Designing a minibinder against an SDR family oxidoreductase

The target is an SDR family oxidoreductase from Bacillaceae.

Target sequence: MFDLSLNNKVVLVTGVDDMLGAAICKRLAEAGAIVWIHRFNTNVAVDLQREIRAFGGLASIITSDLQTAAEVQAVVKKITKENEKIDILINYAEESADTSIDQLTPSAWQVAFRVNVDVPFLCCQAIIPVMLGLNGGTIINITSQAASTGDVGPVYAAGKSAFQSFTKGLATEFAGTTIKVKELVAPISLHNQNSSLQVKNKVMAAVANKILLLCSPYLDEEIEDLDKEGVNK

Starting binder sequence: MKLSKTDVILELLAFILQEFRDEPDIDFKEIKRRMKQIKVKETAPGVLEARLPDGRIFTAYYDEETYEVLKIEVRREEQ

A model of the two together, with the target as the first chain:
């Protein structure tokens, strides 16, 4: 039994700087969530907040580099001061630089790992105690099919693979607790620059719908029941 | 390979959700009501079905090795 309602759920979405991040935030707000739109930089989020408010949704903007534990704690404290909880963390932020080995600097390597690995790690570390102190929560980590195919540069592939392994380890650590850790594997077509806008819009809608579905606690129970009945054999 | 049967289920349900959202004059309350009524079952290797009480059957065909969804079909079962 699937319940899509997110009424009174407080959601943080990191790194919302593109159309897909916007689609995710809109779907969650349409479902009744209070959406915290995190950005590293500002301009698109103001338009997104206005769009969400125009259909009666709830959205707040927060800007942070998310590169230190202190910066992440400040974000968490602002959200919990205003809404008293964080029910859902969506680790959407990424650095998508496509750099060959002969042009990759140590600094560019460090930036990619900081955004793709450290940011979601620090967010999880700061937010899980808040979730455990209340009624639990859901963490959705967005990984990439492109990272596992070898069709991207080595720094992006390495960072996203590390993030996927971290996600699996975290899910195991919290199995059987009130913390649900989930992975969404983003399709290769989002990274294909030859895809038409029409194809990209269809894929973005599908990804946003999947994120909404993954936020459902009843969906978790239904998937687990199907697994026990042999659907995933 | 990073996909699993869970990804097939999500792909199917996301497709159905979008079909509902594309209907004229539908609102989120009605979408929620319809989604709650879906029953999902694997009917054959590589074949996952979602059944609605109104007789619609959405079928996802997927590659058993990669868990990539190859197509989704809709049909109506007459009673």
């Amino acid at each position: 039994m699937f319940d899509l309602s997110l009424n009174n759920k407080v959601v943080l979405v990191t790194g919302v700087d593109d159309m897909l991040g916007a689609a995710i935030c809109k779907r969650l707000a349409e479902a009744g969530a209070i959406v915290w739109i995190h950005r590293f930089n500002t301009n698109v989020a103001v338009d997104l907040q206005r769009e969400i408010r125009a259909f009666g949704g709830l959205a707040s903007i927060i800007t942070s580099d998310l590169q230190t534990a202190a910066e992440v704690q400040a974000v968490v404290k602002k959200i919990t001061k205003e809404n008293e909880k964080i029910d859902i963390l969506i680790n959407y932020a990424e650095e998508s630089a496509d750099t060959s080995i002969d042009q990759l600097t140590p600094s560019a390597w460090q930036v990619a790992f900081r955004v793709n690995v450290d940011v979601p790690f620090l967010c999880c570390q700061a937010i899980i105690p808040v979730m455990l102190g209340l009624n639990g929560g859901t963490i959705i980590n967005i990984t990439s099919q492109a990272a596992s195919t070898g069709d991207v540069g080595p720094v992006y592939a390495a960072g996203k693979s590390a993030f996927q392994s971290f996600t699996k380890g975290l899910a195991t650590e919290f199995a059987g607790t009130t913390i649900k850790v989930k992975e969404l594997v983003a399709p290769i077509s989002l990274h294909n620059q030859n895809s038409s806008l029409q194809v990209k819009n269809k894929v973005m809608a599908a990804v946003a719908n999947k994120i909404l579905l993954l936020c459902s606690p009843y969906l978790d129970e239904e998937i687990e029941d199907l697994d026990k009945e042999g659907v995933n054999k | 390979m990073k996909l699993s049967k869970t990804d097939v289920i999500l792909e199917l349900l996301a497709f159905i959700l979008q079909e509902f959202r594309d209907e004229p004059d539908i609102d989120f309350k009605e979408i929620k009501r319809r989604m709650k009524q879906i029953k999902v079952k694997e009917t054959a290797p590589g074949v996952l079905e979602a059944r609605l009480p109104d007789g619609r059957i959405f079928t996802a065909y997927y590659d058993e090795e990669t868990y990539e969804v190859l197509k989704i079909e809709v049909r109506r079962e007459e009673q």

Every structure and outcome here comes from computation, with nothing measured in the laboratory.

1. What does Leu17→Ile, in the binder's first helix, do? Result: The swap is predicted to improve binding. Leu17 rests against the target's Asn209, and isoleucine keeps that contact while also reaching Leu4 and Leu213. Branching closer to the backbone probably suits this hydrophobic patch, although binder Leu10 loses contact with target Lys210. This candidate becomes the parent sequence, the best so far and the base for further swaps.

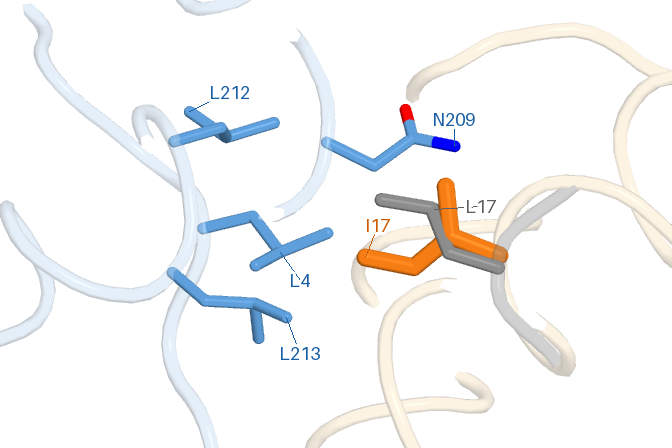
Leu17→Ile beside target Leu4, Asn209, Leu212 and Leu213, with the old side chain gray, the new one orange and target residues blue. These views use one predicted model apiece and draw its polar contacts as dashes; some don't hold up in repeat predictions, and the text doesn't count them.

2. How does Ile9→Val/Ile31→Trp, one swap in each of the first two helices, compare with the parent sequence? Result: It ranks far lower. Ile9 lies against the target's Ile223 and Leu226, while the shorter valine reaches only Ile223. Ile31 just grazes target Leu4, whereas tryptophan leans on Arg27. Binder Gln18 also loses its hydrogen bond to target Asn209. Lost hydrophobic contact, the bulky ring or both could be responsible, and neither swap is kept.

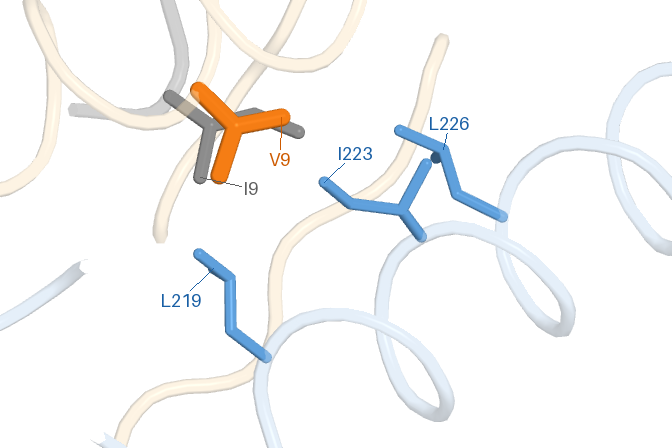
Ile9→Val with target Leu219, Ile223 and Leu226.

3. What about Pro53→Gly, in a binder loop? Result: The swap is predicted to be harmless, with about the same rank. Neither residue makes steady contact with the target, so any flexibility that glycine adds seems to matter little to the interface. The parent sequence keeps its proline.

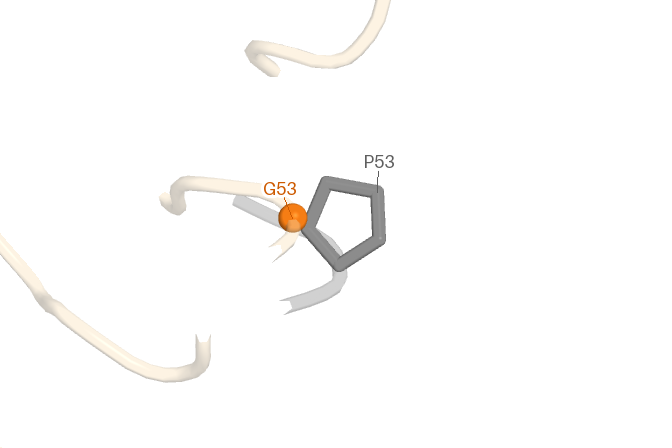
Pro53→Gly, with no target residue close enough to be drawn.

4. What follows from Met1→Phe, at the binder's N-terminus? Result: Predicted binding is essentially unchanged. Methionine sits against the target's Ser148, and phenylalanine settles against Gln164 and Val185 instead. A chain end is often mobile and may simply trade one resting place for another. The swap is not carried forward.

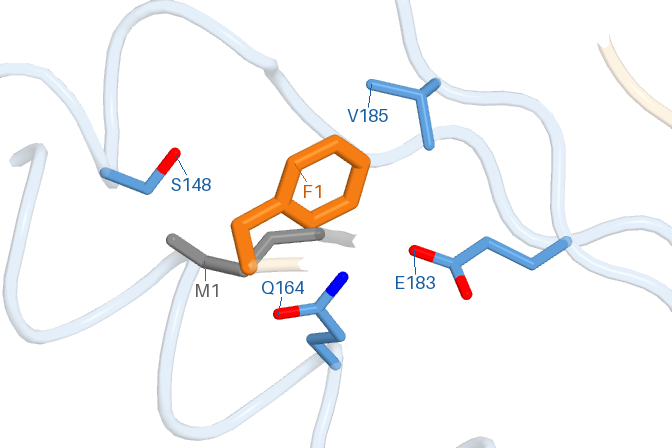
Met1→Phe with target Ser148, Gln164, Glu183 and Val185.

5. How does Glu11→Gly/Glu42→Ala, in the first helix and first strand, fare? Result: The pair is predicted to be harmful. Glu11 forms a salt bridge with the target's Lys210, which glycine hardly touches. Position 42 stays marginal, brushing target Leu226 before the swap and Leu226 and Glu229 after it. Nearby contacts reshuffle: among other changes, binder Lys36 gains a backbone hydrogen bond with target Phe2, while binder Ala14 leaves target Lys210. The missing charge pair is a plausible cause, but this candidate cannot separate the two swaps. Both are dropped.

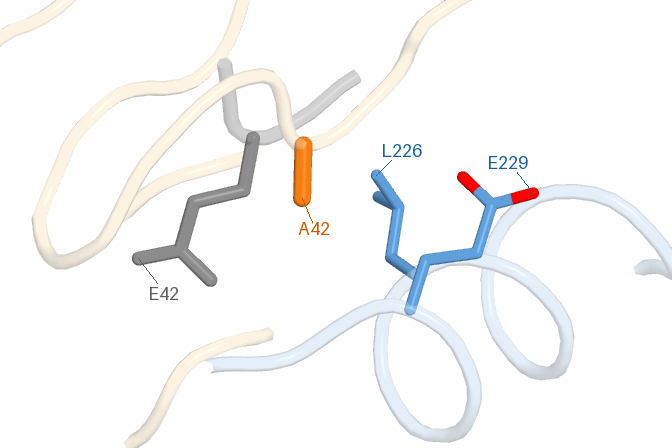
Glu42→Ala with target Leu226 and Glu229.

6. What is the effect of Phe28→Met/Val40→Leu, in the second helix and first strand? Result: This candidate is predicted to impair binding severely. The Phe28 ring fits among the target's Leu4, Glu30, Ala31 and Leu212, all of which methionine only skims. Val40 contacts target Phe2 and Leu226, while leucine here merely brushes Leu226. The backbone hydrogen bond from binder Ala14 to target Asn209 disappears too. A flexible chain may fill the ring's space poorly, though the swaps are not tested apart. The parent sequence stays as it is.

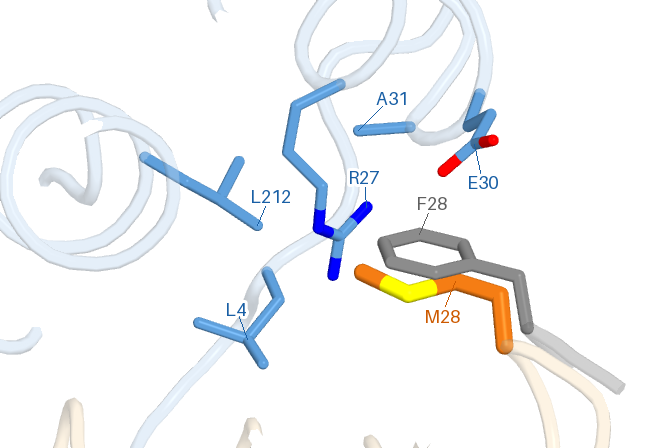
Phe28→Met with target Leu4, Arg27, Glu30, Ala31 and Leu212.

7. What happens with Lys5→Thr/Lys36→Leu, in the first and second helices? Result: The candidate ranks far lower and is set aside. In the parent sequence, Lys5 lightly touches the target's Asp227, and Lys36 lies along target Met1 and Asp3. Removing two positive charges near acidic residues could weaken the attraction. However, the candidate cannot be placed on the target with confidence, so there are no reliable new contacts to explain the drop.

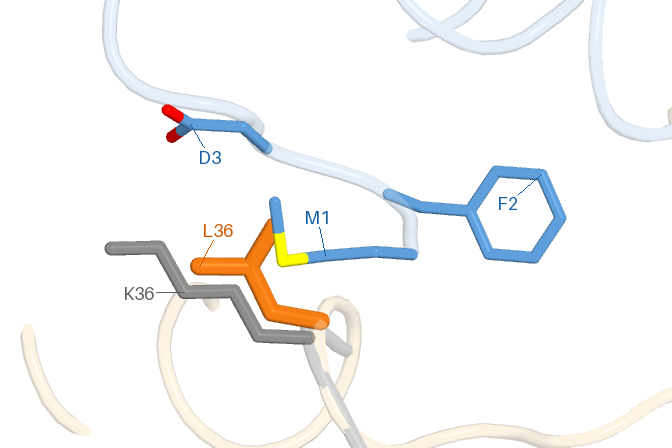
Lys36→Leu near target Met1, Phe2 and Asp3, with the candidate laid onto the parent sequence's pose.

8. What does Ala14→Pro, within the first helix, do? Result: It is predicted to be very harmful. Like alanine, proline contacts the target's Asn209 and Lys210 and keeps the backbone hydrogen bond to Asn209. It even adds target Leu213, though binder Leu10 loses that same partner. These contacts hardly explain so large a fall. Proline lacks the amide hydrogen that a helix needs, so strain in the helix is a reasonable inference. Ala14 stays.

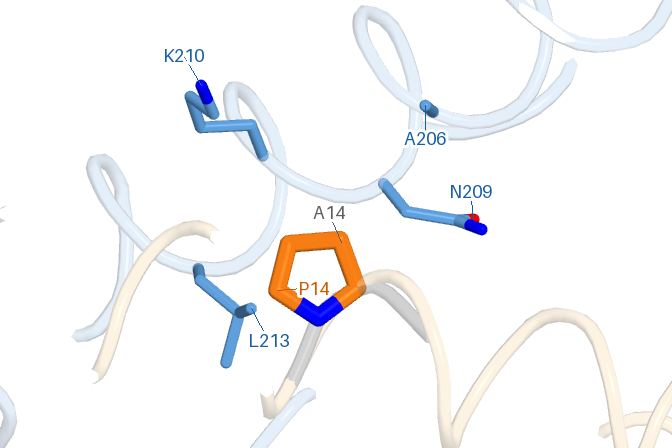
Ala14→Pro with target Ala206, Asn209, Lys210 and Leu213.

9. How does Lys36→Tyr/Val40→Tyr, in the second helix and first strand, compare? Result: Predicted binding is greatly impaired. Each tyrosine holds only one of its predecessor's partners: position 36 keeps the target's Met1 but loses Asp3, and position 40 keeps Phe2 but loses Leu226. Binder Ile38 also comes away from target Phe2. Two large rings may crowd the target's N-terminal loop, and the lysine's charge may be missed. Neither swap can be singled out, and neither is kept.

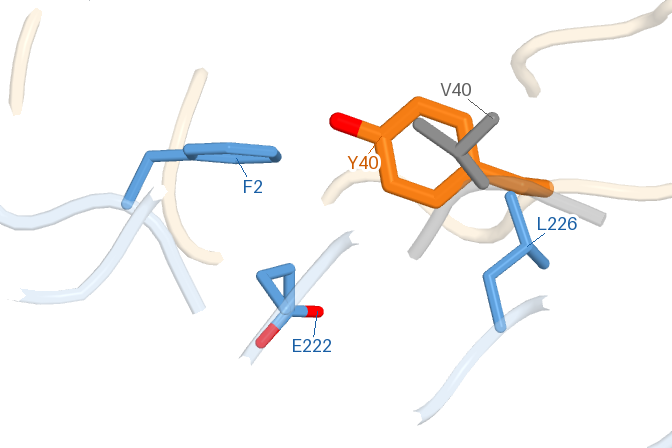
Val40→Tyr with target Phe2, Glu222 and Leu226.

10. What comes of Lys32→Leu/Val40→Leu, also in the second helix and first strand? Result: The pair is predicted to be helpful. Both positions keep their partners, the target's Leu4 and Ser5 for position 32, and Phe2 and Leu226 for position 40. Binder Phe28 gains target Arg27, while it and binder Ile17 lose target Leu4. Leucine may suit these largely hydrophobic neighbors, but the contacts do not show which swap helps. Since Val40→Leu also appears in candidate 6, the drop there more likely involves Phe28→Met. Both leucines enter the parent sequence.

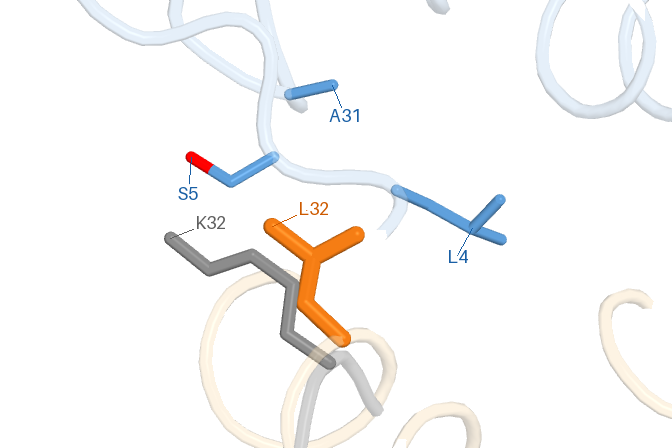
Lys32→Leu with target Leu4, Ser5 and Ala31.

11. How does Arg21→His/Phe28→Tyr, in the first and second helices, fare? Result: It ranks much lower. Arg21 makes a salt bridge with the target's Glu30 while lying against the like-charged Arg27. Histidine stays against Arg27 and hydrogen-bonds to it, but gives up the salt bridge. Tyrosine keeps the contacts of Phe28 with target Arg27, Glu30 and Ala31 and loses Leu212, perhaps because its hydroxyl fits poorly there. Either loss could matter, and binder Ile17 regaining target Leu4 does not compensate. Both swaps are discarded.

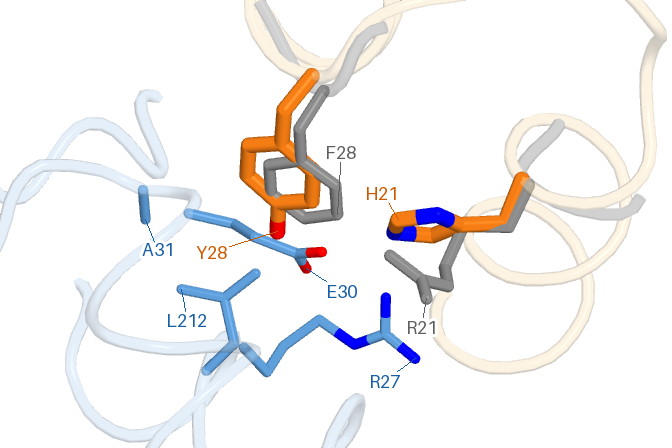
Arg21→His/Phe28→Tyr with target Arg27, Glu30, Ala31 and Leu212.

12. What about Ile38→Val, in the loop after the second helix? Result: The swap is predicted to be harmless but brings no clear gain. Isoleucine only grazes the target's Phe2 in the current parent sequence, and valine sits more firmly against it. Either branched hydrophobic residue seems adequate, and Ile38 is retained.

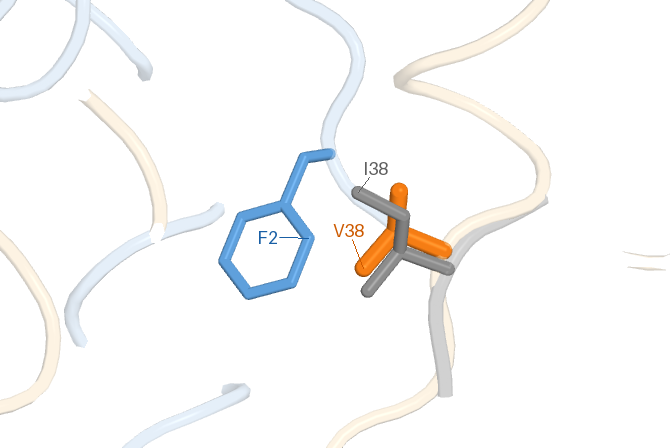
Ile38→Val with target Phe2.

13. What is the effect of Glu11→Lys, in the first helix? Result: This swap is predicted to impair binding. The salt bridge with the target's Lys210 gives way to a faint contact between two positive side chains, and binder Ala14 also loses Lys210. Because the swap is made alone, it supports the inference from candidate 5 that a negative charge is favored here. It is not kept.

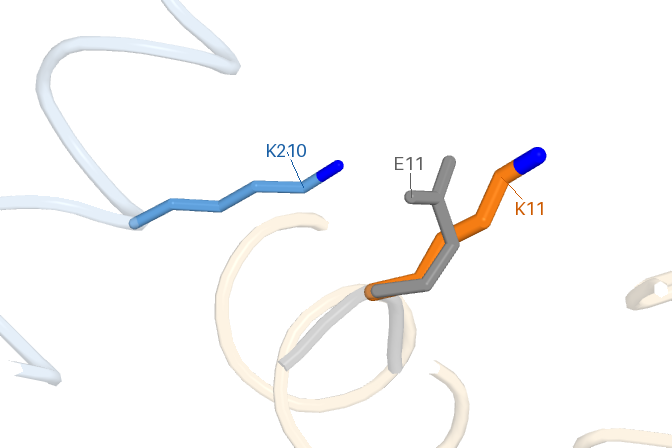
Glu11→Lys with target Lys210.

14. What happens with Glu11→Asp/Ile31→Val, in the first and second helices? Result: The candidate ranks higher. Aspartate preserves the salt bridge with the target's Lys210 on a shorter side chain, and neither residue at position 31 touches the target steadily. Three contacts appear elsewhere: binder Ile17 with target Leu4, binder Gln18 with target Ala205, and binder Leu32 with target Ala31. The smaller residues may let the helices seat more closely, though the credit cannot be divided. Both swaps join the parent sequence.

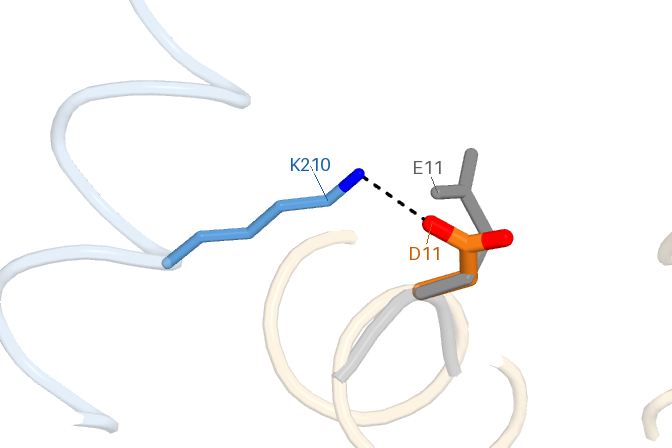
Glu11→Asp with target Lys210.

15. What does Asp11→Ser/Leu40→Ser, in the first helix and first strand, do? Result: The pair is predicted to be highly harmful. Ser11 has no salt bridge with the target's Lys210 and only brushes Ala206. Ser40 gives up the leucine's contact with target Phe2 and finds no steady replacement. The binder shifts on the target, and its Gln18 and Ile38 lose target Ala205 and Phe2, respectively. Small polar side chains apparently cannot replace both a charge and a hydrophobic contact. The parent sequence is unchanged.

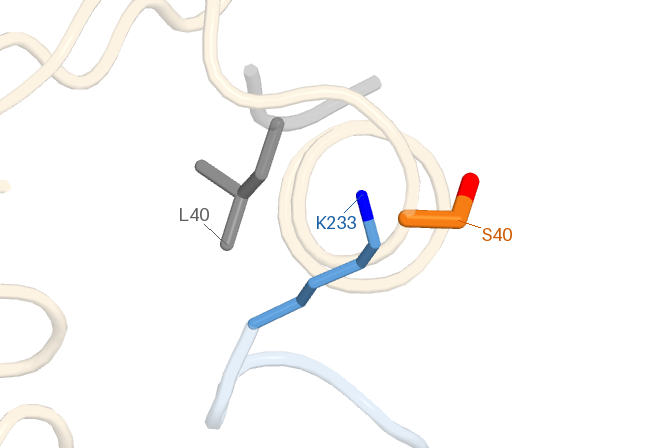
Leu40→Ser near target Lys233, with the old binder laid onto the new pose.

16. How does Arg21→Lys, in the first helix, compare? Result: It ranks about level with the parent sequence. Lysine reproduces both the salt bridge with the target's Glu30 and the close approach to Arg27. This suggests that a long, positive side chain matters more than which one it is. Arg21 stays.

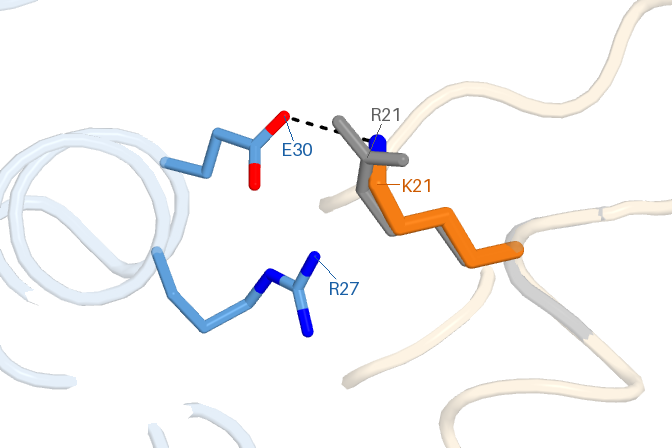
Arg21→Lys with target Arg27 and Glu30.

The best design overall is candidate 14, which carries Glu11→Asp/Leu17→Ile/Ile31→Val/Lys32→Leu/Val40→Leu. It ranks far higher than the starting binder, and its interface is predicted with confidence.

Final binder sequence: MKLSKTDVILDLLAFIIQEFRDEPDIDFKEVLRRMKQIKLKETAPGVLEARLPDGRIFTAYYDEETYEVLKIEVRREEQ

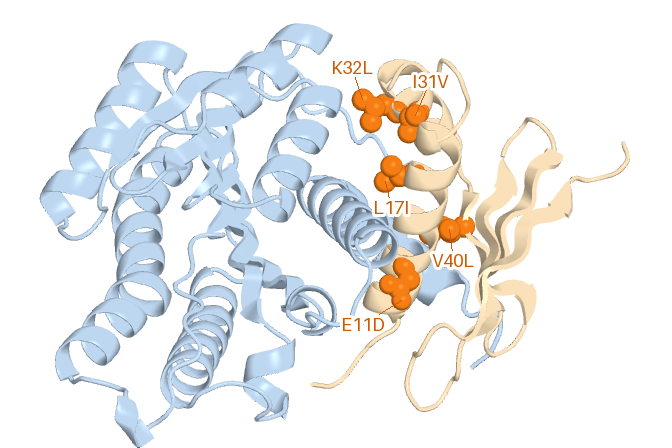
The whole final complex, with the target pale blue, the binder pale orange and side chains that differ from the start shown as orange spheres.

For this target, the predictions favor a first helix with a continuous hydrophobic face. Binder Ile9 covers target Ile223 and Leu226, while binder Leu10, Leu13 and Ile17 gather around target Leu213. Isoleucine is preferred to leucine at position 17. Binder Ala14 and Gln18 hydrogen-bond to target Asn209. Charge matters along this helix too: the predictions favor an acid at position 11 for target Lys210, and arginine or lysine at position 21 for target Glu30. In the final model, binder Lys5 also pairs with target Asp227.

Beyond that helix, the predictions favor phenylalanine at position 28, against target Ala31 and Leu212. Medium-sized hydrophobic residues at positions 32, 35, 38 and 40 cover the target's Phe2 and Leu4, with binder Lys36 beside target Asp3. Binder positions 1, 38 and 53 tolerate the single swaps tried.

The clearest things to avoid are proline at position 14 and a positive charge at position 11. With less certainty, because the swaps come in pairs, the predictions also disfavor removing the charge at 5, 11, 21 or 36, shortening Ile9, replacing Phe28, placing tryptophan at 31, and putting tyrosine or serine at 40.